Scientist: The target is a DUF305 domain-containing protein from Jannaschia, possibly just one domain of it, and the binder is a nanobody that sits on a largely helical site.

The target sequence is: MILRPMSFALAFLAAPVAAQDHSGMDHGTPDIYAPAMEIMMEGMMLEPTGDADVDFARGMIAHHEGAVAMARILLESGDDPEMRAMAEEVIAAQEQEIAFMQDWLARQD

The starting nanobody is: QVQLQESGGGLVQPGGSLRLSCAASGSMSGFLLVGWYRQDPGKGRELVALITSSDRTGYAGSVKGRFTISRDNAKNTVYLEMSSLKPEDTAVYYCNAEKFPSEDGGRDFWGQGTQVTVSS

Computed backbone of the complex, before any changes:
């Protein structure tokens, strides 16, 4: 239950309300996840092999690599203990899944 | 126990270039993610570049097109090639490596940092 949405009103009041320029505006727009997003986008551009199992594994590895990167970035910048715990769980679960899929792929000729 | 050692920092003029190195005491094949972070005094660390075990890369918008991350597994080293350096790139640069969560879990490791100063 989110009981304190009013805490974010101060951020909006401090935002640059005078400008409606969509180009070049960076005030209040975090870019901290951009490196993780680029990793995910690279994986989405892989040419399909036509083998559904191989294509699934390759795509999911890239997705998971980006997700682990996002979680690690949150652990550097985030203060909320519930979200930090969630990020740690994301890292643990998805790194195991990456390792499994990489091993599976290595066994395919 | 993994140890990371950064090197290659220094003083450079605006528009100049530097190459940072992050050498690992263990095999780089055991790392899922390696990243370069930078830190101004009194601020948190900013991620500037990432490379995955599959050589996928990602960059912060402020350095994209000027910085290139790469890995040499034979030397157990990750590099950050920095070009067109600006005064705002001045920071301590840290290498961070994320290990796969085998018996050690999802642990990450930090180097001690290397200073980059861009000043006329």
């Amino acid at each position: 239950m989110i009981l304190r949405p009013m805490s974010f009103a101060l951020a909006f009041l401090a935002a640059p309300v005078a400008a409606q320029d969509h180009s070049g505006m960076d005030h209040g727009t975090p870019d901290i996840y951009a490196p993780a997003m680029e990793i995910m986008m690279e994986g989405m551009m892989l040419e399909p092999t036509g083998d559904a199992d191989v294509d699934f594994a390759r795509g999911m590895i890239a997705h998971h690599e980006g997700a682990v990167a996002m979680a690690r970035i949150l652990l550097e910048s985030g203060d909320d203990p519930e979200m930090r715990a969630m990020a740690e769980e994301v890292i643990a679960a998805q790194e195991q899944e990456i390792a499994f899929m990489q091993d599976w792929l290595a066994r395919q000729d | 126990q993994v140890q990371l050692q950064e090197s290659g920092g220094g003083l450079v003029q605006p528009g100049g270039s530097l190459r940072l190195s992050c050498a690992a005491s263990g095999s780089m094949s055991g790392f899922l993610l390696v990243g370069w972070y930078r830190q101004d005094p009194g601020k948190g660390r900013e991620l500037v570049a990432l490379i995955t075990s599959s050589d996928r890369t990602g960059y912060a918008g402020s350095v994209k097109g000027r910085f290139t991350i790469s890995r040499d597994n034979a030397k157990n080293t990750v590099y950050l090639e920095m070009s067109s350096l600006k005064p705002e790139d001045t920071a301590v640069y840290y290498c961070n490596a994320e290990k796969f969560p085998s018996e050690d879990g999802g642990r990450d490791f930090w180097g001690q940092g290397t200073q980059v100063t861009v000043s006329s």

What is the site like?

Colleague: Glutamates, including Glu38, Glu42, Glu65 and Glu95, surround nonpolar residues such as Pro35, Ile39 and Val68, with Arg72 offering a positive charge. Numbering is sequential along each chain, not by an antibody scheme. All structures and effects on binding here are computed, not measured.

Scientist: The first trial makes S54T, G58E and Y59D in CDR2. Ser54 hydrogen-bonds to target Glu65, Gly58 grazes target Pro35, Glu38 and Ile39, and Tyr59 has a backbone hydrogen bond with that Glu38. What happens?

Colleague: The set is predicted to diminish binding, so the start remains the working design. Both hydrogen bonds go, and Glu58 lies near target Glu38 and Glu42, where like charges probably repel.

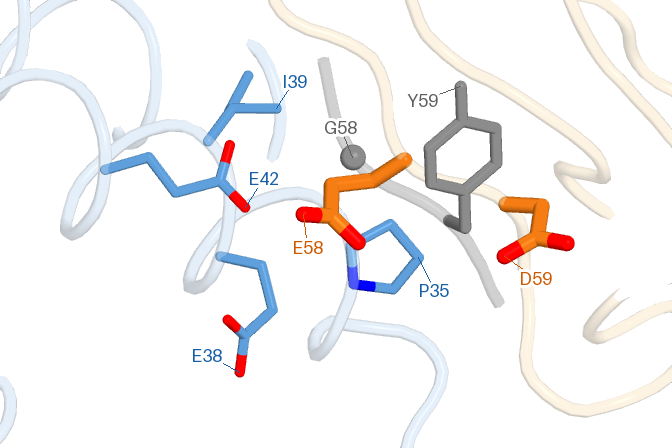
G58E and Y59D near target Pro35, Glu38, Ile39 and Glu42, with old side chains gray, new ones orange and target residues blue. Throughout, dashed lines are the polar contacts of just the one model drawn; some don't hold up in repeat predictions, and the text doesn't count them.

Scientist: What about S54A, T57P and G58W? Besides those Ser54 and Gly58 contacts, this involves Thr57's backbone hydrogen bond with target Glu42.

Colleague: They are predicted to diminish binding greatly and are dropped. No reliable pose emerges, so any reason is tentative: proline lacks a backbone NH, and tryptophan may not fit where glycine sits.

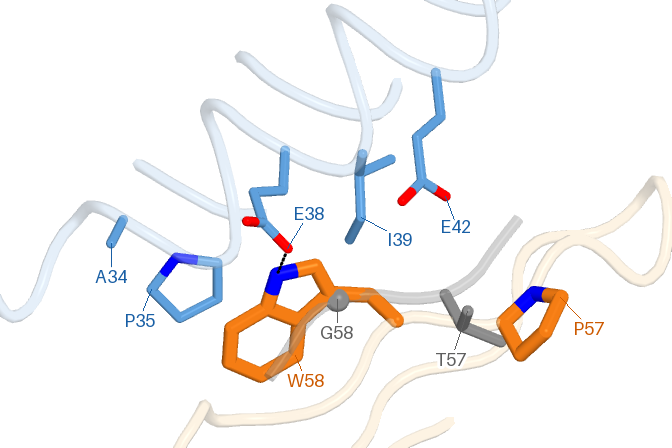
G58W and T57P with target Ala34, Pro35, Glu38, Ile39 and Glu42.

Scientist: Next come T52V and Y59T. Thr52 rests against target Ile39 and Glu65, and Tyr59 bonds to target Glu38.

Colleague: Predicted binding is essentially unchanged, and the working design stays. Valine, shaped much like threonine, touches the same residues, while Thr59 keeps the backbone bond. Neither the hydroxyl at 52 nor the ring at 59 seems essential.

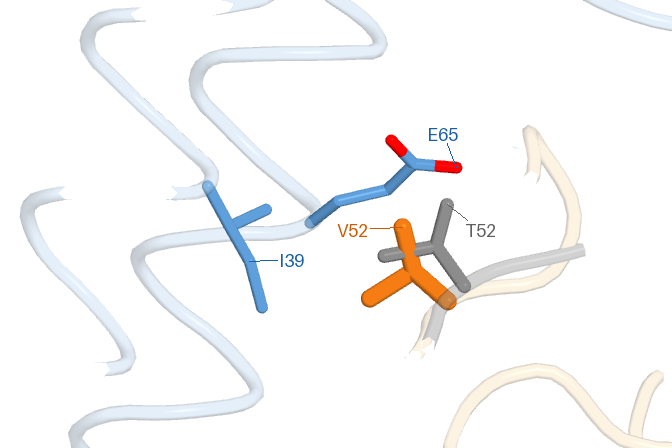
T52V beside target Ile39 and Glu65.

Scientist: How do L50Y, E98G and G106M fare? Leu50 in CDR2 lies on target Pro35 and Ile39. In CDR3, Glu98 forms a salt bridge with target Arg72 and touches target Glu95, while Gly106's backbone bonds to Arg72.

Colleague: Together they are predicted to diminish binding and are not kept. Tyr50 shifts to target Ala69 and Ile73, Met106 reaches target Ile91, and Gly98 only brushes Arg72. The new packing probably cannot repay the loosened hold on that arginine.

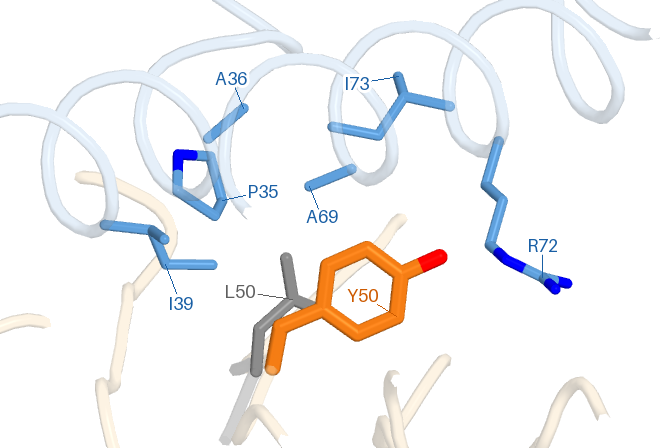
L50Y among target Pro35, Ala36, Ile39, Ala69, Arg72 and Ile73.

Scientist: Then L32Q with G58S? Leu32 in CDR1 nestles against target Glu65, Val68, Glu95 and Ile98, while Gly58 makes only light contact.

Colleague: This pair is also expected to diminish binding and is discarded. Ser58 gains a hydrogen bond to the backbone of target Pro35, but Tyr59 loses its own, and Gln32 merely skims the surface. A polar amide may suit the patch around target Val68 and Ile98 poorly.

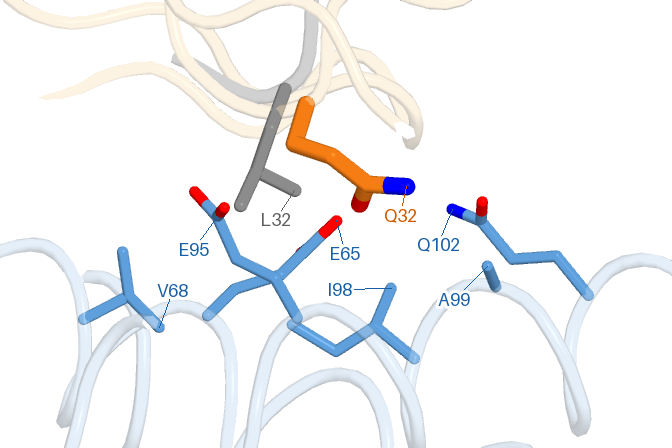
L32Q with target Glu65, Val68, Glu95, Ile98, Ala99 and Gln102.

Scientist: G58N and Y59R replace the glycine and tyrosine facing target Glu38. What is the result?

Colleague: They are predicted to diminish binding, leaving the working design as it is. Asn58 packs against target Pro35, Glu38 and Ile39 and hydrogen-bonds to Glu38, yet position 59 loses its backbone bond. A side chain at 58 may push the neighboring backbone away.

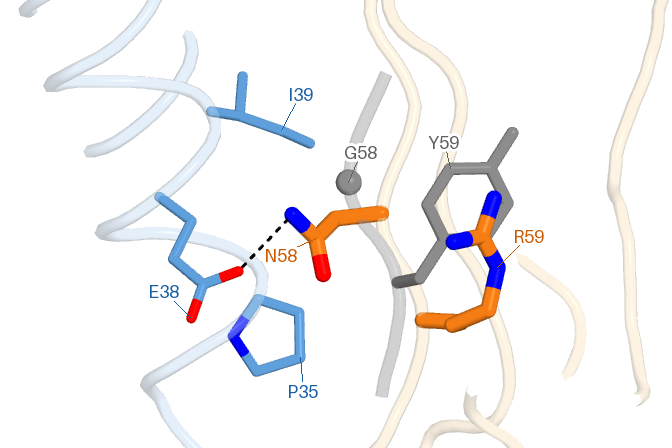
G58N and Y59R beside target Pro35, Glu38 and Ile39.

Scientist: And L33A, L50A and Y59V? Leu33 covers target Val68 and Ala69, Leu50 covers target Pro35 and Ile39, and Tyr59 has its backbone bond.

Colleague: The trio is predicted to diminish binding sharply and is set aside. There is no dependable pose to inspect, but shortening two leucines plausibly removes much of the hydrophobic contact.

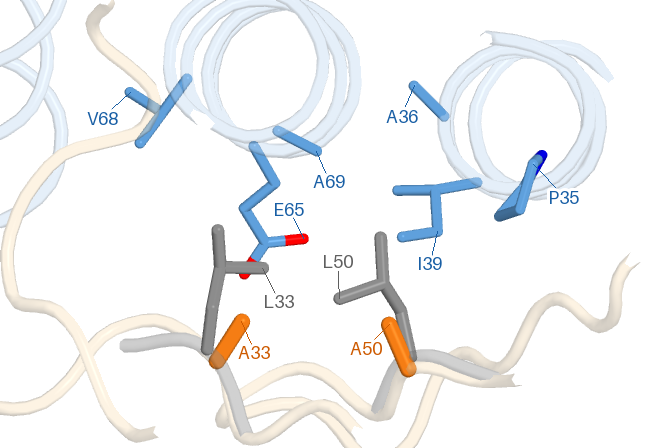
L50A and L33A, overlaid on the earlier design's pose, with target Pro35, Ala36, Ile39, Glu65, Val68 and Ala69.

Scientist: Now take T52S and S102A. Thr52 touches target Ile39 and Glu65, while Ser102 in CDR3 has no lasting contact.

Colleague: These are predicted to boost binding and give the new working design. Ser52 touches only Ile39, Ala102 makes no steady contact, and Ser54 loses its bond to Glu65. Elsewhere, Arg107 gains a salt bridge with target Glu95, Glu98 meets target Val68, and Phe100 meets target Gln96. CDR3 may settle better, though neither mutation can be credited alone.

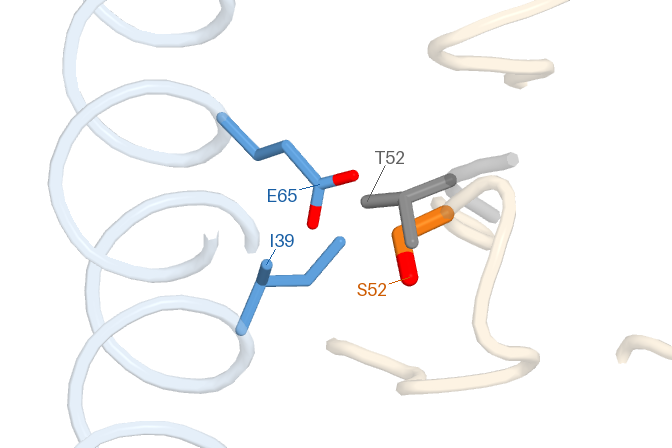
T52S next to target Ile39 and Glu65.

Scientist: On that background, what do G58D, Y59W and R107G do? Gly58 and Tyr59 still face target Glu38, and Arg107 pairs with target Glu95.

Colleague: They are expected to diminish binding severely and are not adopted. Asp58 puts negative charge beside Glu38, which loses both its bond to position 59 and its salt bridge with binder Lys64. Gly107 cannot pair with Glu95. Both acidic spots probably become less welcoming.

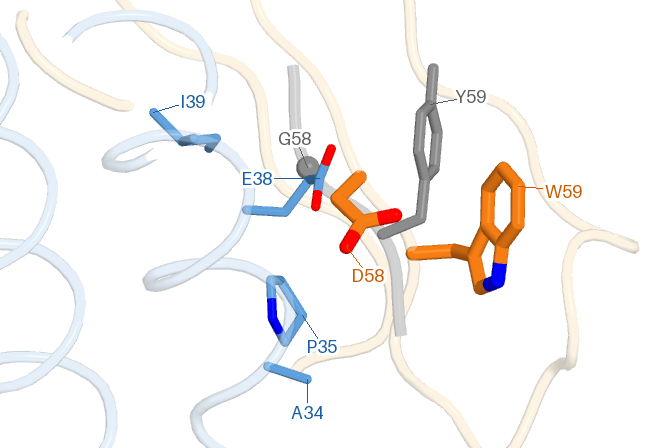
G58D and Y59W near target Ala34, Pro35, Glu38 and Ile39.

Scientist: What of G58Q and Y59M, at the same two positions by target Glu38?

Colleague: This combination too is predicted to diminish binding greatly, and it is dropped. No trustworthy pose is available to explain why. Since both residues are uncharged, crowding at 58 seems likelier than charge repulsion.

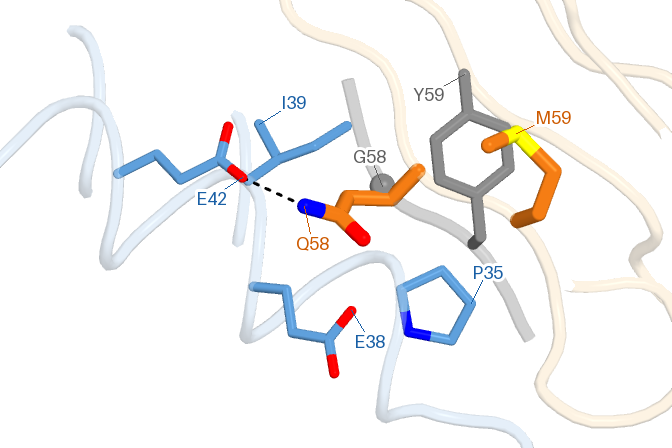
G58Q and Y59M with target Pro35, Glu38, Ile39 and Glu42.

Scientist: Consider L50G, S53R and R56H. Leu50 sits on target Pro35 and Ile39, and Ser53 hydrogen-bonds to target Glu65. Arg56 forms a salt bridge with that glutamate and touches target Glu42, Gly43 and Ala62.

Colleague: The changes are predicted to diminish binding, so the working design stands. Gly50 hardly reaches Ile39, Arg53 bonds to target Gln102, and His56 packs without a salt bridge. Ser52 and Ser54 take over bonding to Glu65, so the missing leucine is a plausible cause.

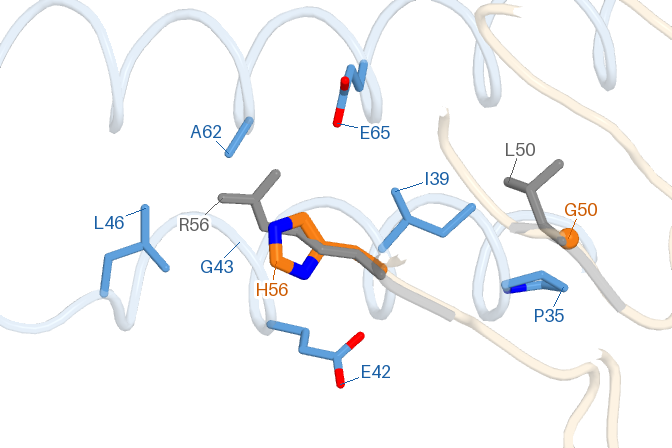
R56H and L50G amid target Pro35, Ile39, Glu42, Gly43, Leu46, Ala62 and Glu65.

Scientist: How about L50I, Y59K and E98R? Leu50 and Tyr59 have the same contacts as before, and Glu98 pairs with target Arg72 while touching target Val68 and Glu95.

Colleague: Here the mutations are predicted to diminish binding heavily and are left behind. Ile50 keeps the packing and Lys59 the backbone bond. Arg98 pairs with Glu95, but it faces Arg72 with like charge, and Arg107 loses its own bridge to Glu95. The charge reversal is the leading suspect.

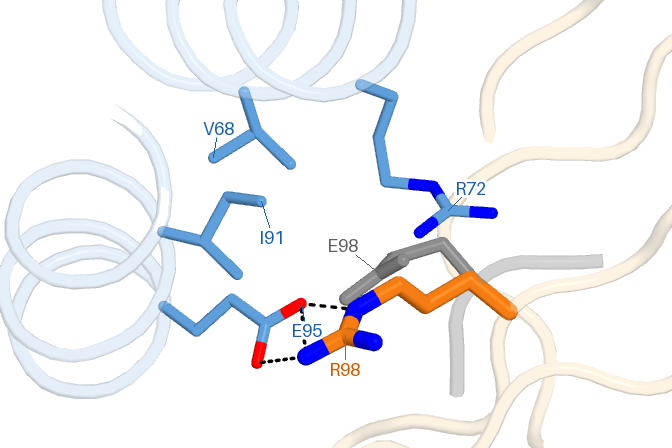
E98R among target Val68, Arg72, Ile91 and Glu95.

Scientist: And L50I with E98G, replacing the same leucine and the partner of target Arg72?

Colleague: The pair is expected to diminish binding, though less steeply, and is not kept. Ile50 again covers target Pro35 and Ile39, while Gly98 scarcely meets Arg72. Removing the salt bridge may cost less than turning it into a repulsion, although isoleucine could carry a cost too.

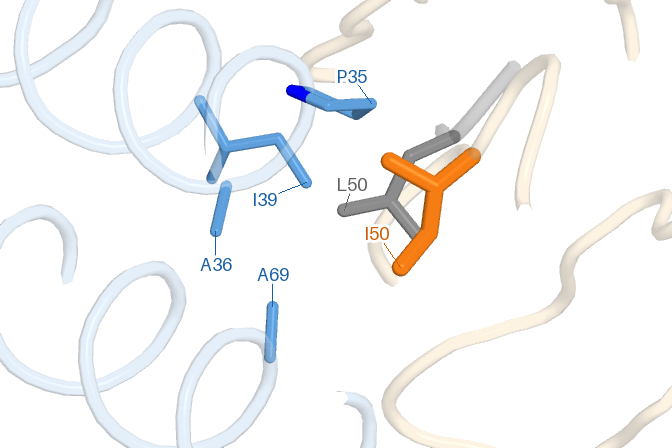
L50I against target Pro35, Ala36, Ile39 and Ala69.

Scientist: Next are I51K, S52T and G58P. Ile51 grazes target Ile39, Ser52 packs against it, and Gly58 lightly meets it along with target Pro35 and Glu38.

Colleague: They are predicted to diminish binding markedly and are discarded. Lys51 has no stable contact, Thr52 bonds to target Glu65, and Pro58 presses on the glycine's three neighbors. Leu50, however, loses Pro35 and Ile39. A rigid proline, or a charge replacing a probably inward-facing isoleucine, may distort CDR2.

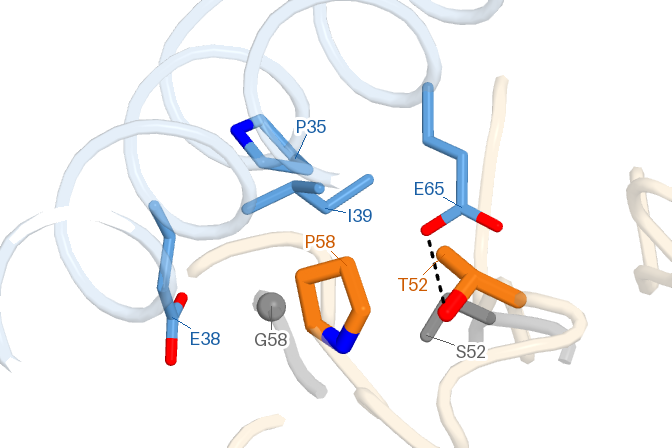
G58P and S52T with target Pro35, Glu38, Ile39 and Glu65.

Scientist: What follows from S53T, R56I and E98N? Ser53 and Arg56 both engage target Glu65, and Glu98 pairs with target Arg72.

Colleague: The trial is predicted to diminish binding, and nothing carries forward. Thr53 holds Glu65, Ile56 lies on target Ile39 and Glu42, and Asn98 still touches Arg72. But both salt bridges vanish, as does Thr57's backbone bond, so neutral packing seems a poor substitute for these polar links.

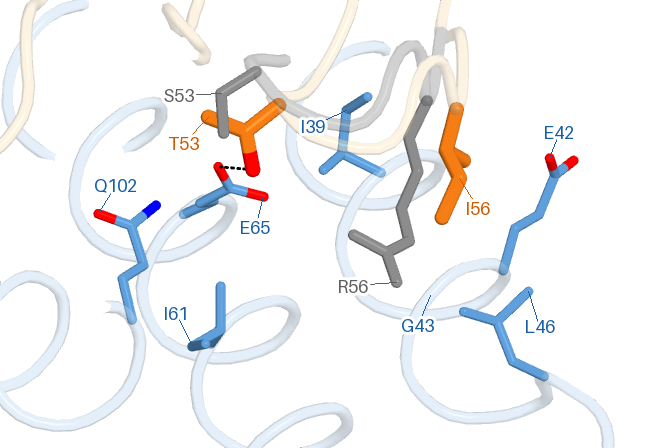
R56I and S53T near target Ile39, Glu42, Gly43, Leu46, Ile61, Glu65 and Gln102.

Scientist: Then S54G, R56K and T57V? Ser54 now has no steady contact. Arg56 pairs with target Glu65 and touches target Glu42, Gly43 and Ala62, while Thr57's backbone bonds to Glu42.

Colleague: This set is predicted to boost binding and becomes the working design. Gly54 stays free, Val57 keeps the backbone bond, and Lys56 lies along target Glu42, Gly43 and Leu46 without the salt bridge. Leu33 gains contact with Glu65, and framework Arg45 pairs with target Glu76. Lysine may suit the acidic surroundings while glycine eases the turn, but their shares cannot be separated.

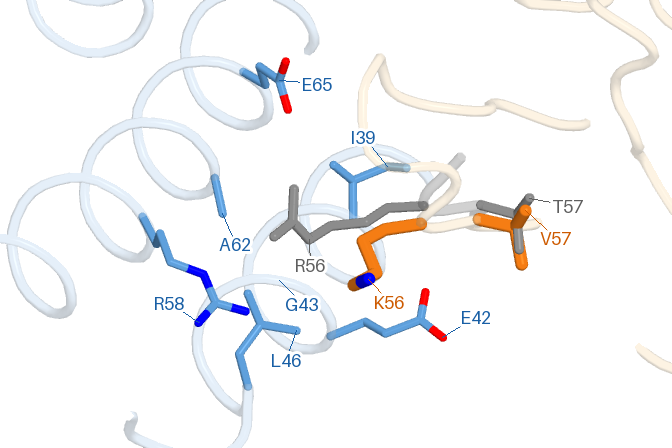
R56K and T57V with target Ile39, Glu42, Gly43, Leu46, Arg58, Ala62 and Glu65.

Scientist: What about R107M and D108F in CDR3? Arg107 forms a salt bridge with target Glu95, and Asp108 with target Arg72.

Colleague: These are expected to diminish binding drastically and are dropped. Met107 has no consistent contact, and Phe108 rests on Arg72 without pairing charges. Glu98 also loses its packing, suggesting that the two bridges help position the loop.

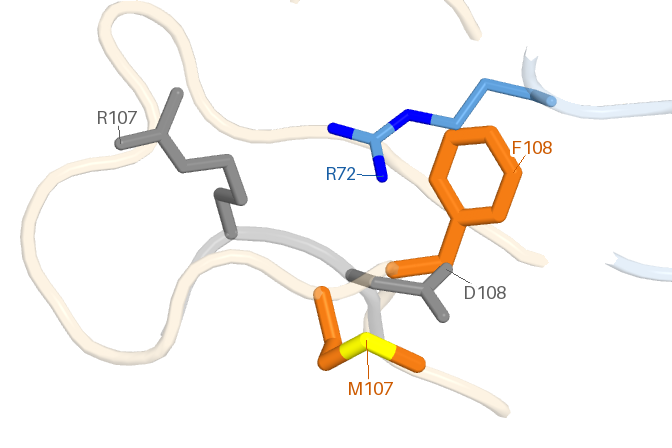
R107M and D108F by target Arg72, with the old binder overlaid on the new pose.

Scientist: And S52D with Y59R? Ser52 touches target Ile39, and Tyr59 bonds through its backbone to target Glu38.

Colleague: They are predicted to diminish binding, so the working design holds. Arg59 keeps the backbone bond, though Lys64 stops packing on Glu38. Asp52 brings negative charge up to target Glu65, a likely source of repulsion.

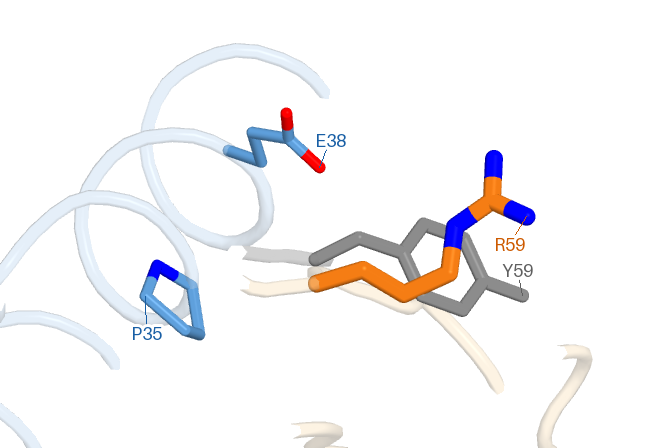
Y59R beside target Pro35 and Glu38.

Scientist: Which design comes out best overall?

Colleague: The one carrying T52S, S54G, R56K, T57V and S102A. It is predicted to boost binding greatly over the start, with a confidently modelled interface.

Its sequence is: QVQLQESGGGLVQPGGSLRLSCAASGSMSGFLLVGWYRQDPGKGRELVALISSGDKVGYAGSVKGRFTISRDNAKNTVYLEMSSLKPEDTAVYYCNAEKFPAEDGGRDFWGQGTQVTVSS

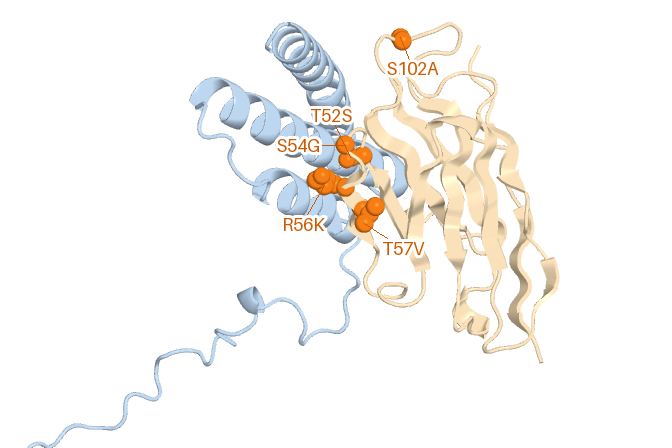
The whole final complex, with the target pale blue, the binder pale orange and side chains that differ from the start as orange spheres.

Scientist: So what does this target want from a binder?

Colleague: The predictions favor hydrophobic cover flanked by matched charges, though grouped mutations leave individual roles uncertain. Binder Leu32, Leu33 and Leu50 cover target Ile98, Val68 and Ile39, respectively. Acidic residues at binder 98 and 108 pair with target Arg72, while Arg107, Lys64 and Arg45 meet target Glu95, Glu38 and Glu76. Framework Tyr37, Leu47 and Trp110, along with Phe100, add packing that no trial tests directly.

In CDR2, the favored pattern is a small neutral residue at 52, serine at 53 bonding to target Glu65, a positive residue at 56, and intact backbone bonds at 57 and 59, where the side chains have some freedom. Position 58 appears to prefer glycine: every variant replacing it is predicted to diminish binding, although each has other changes. The predictions argue against acids at 52 or 58, shrinking the leucines or making them polar, and removing or reversing the CDR3 charges that face target Arg72 and Glu95.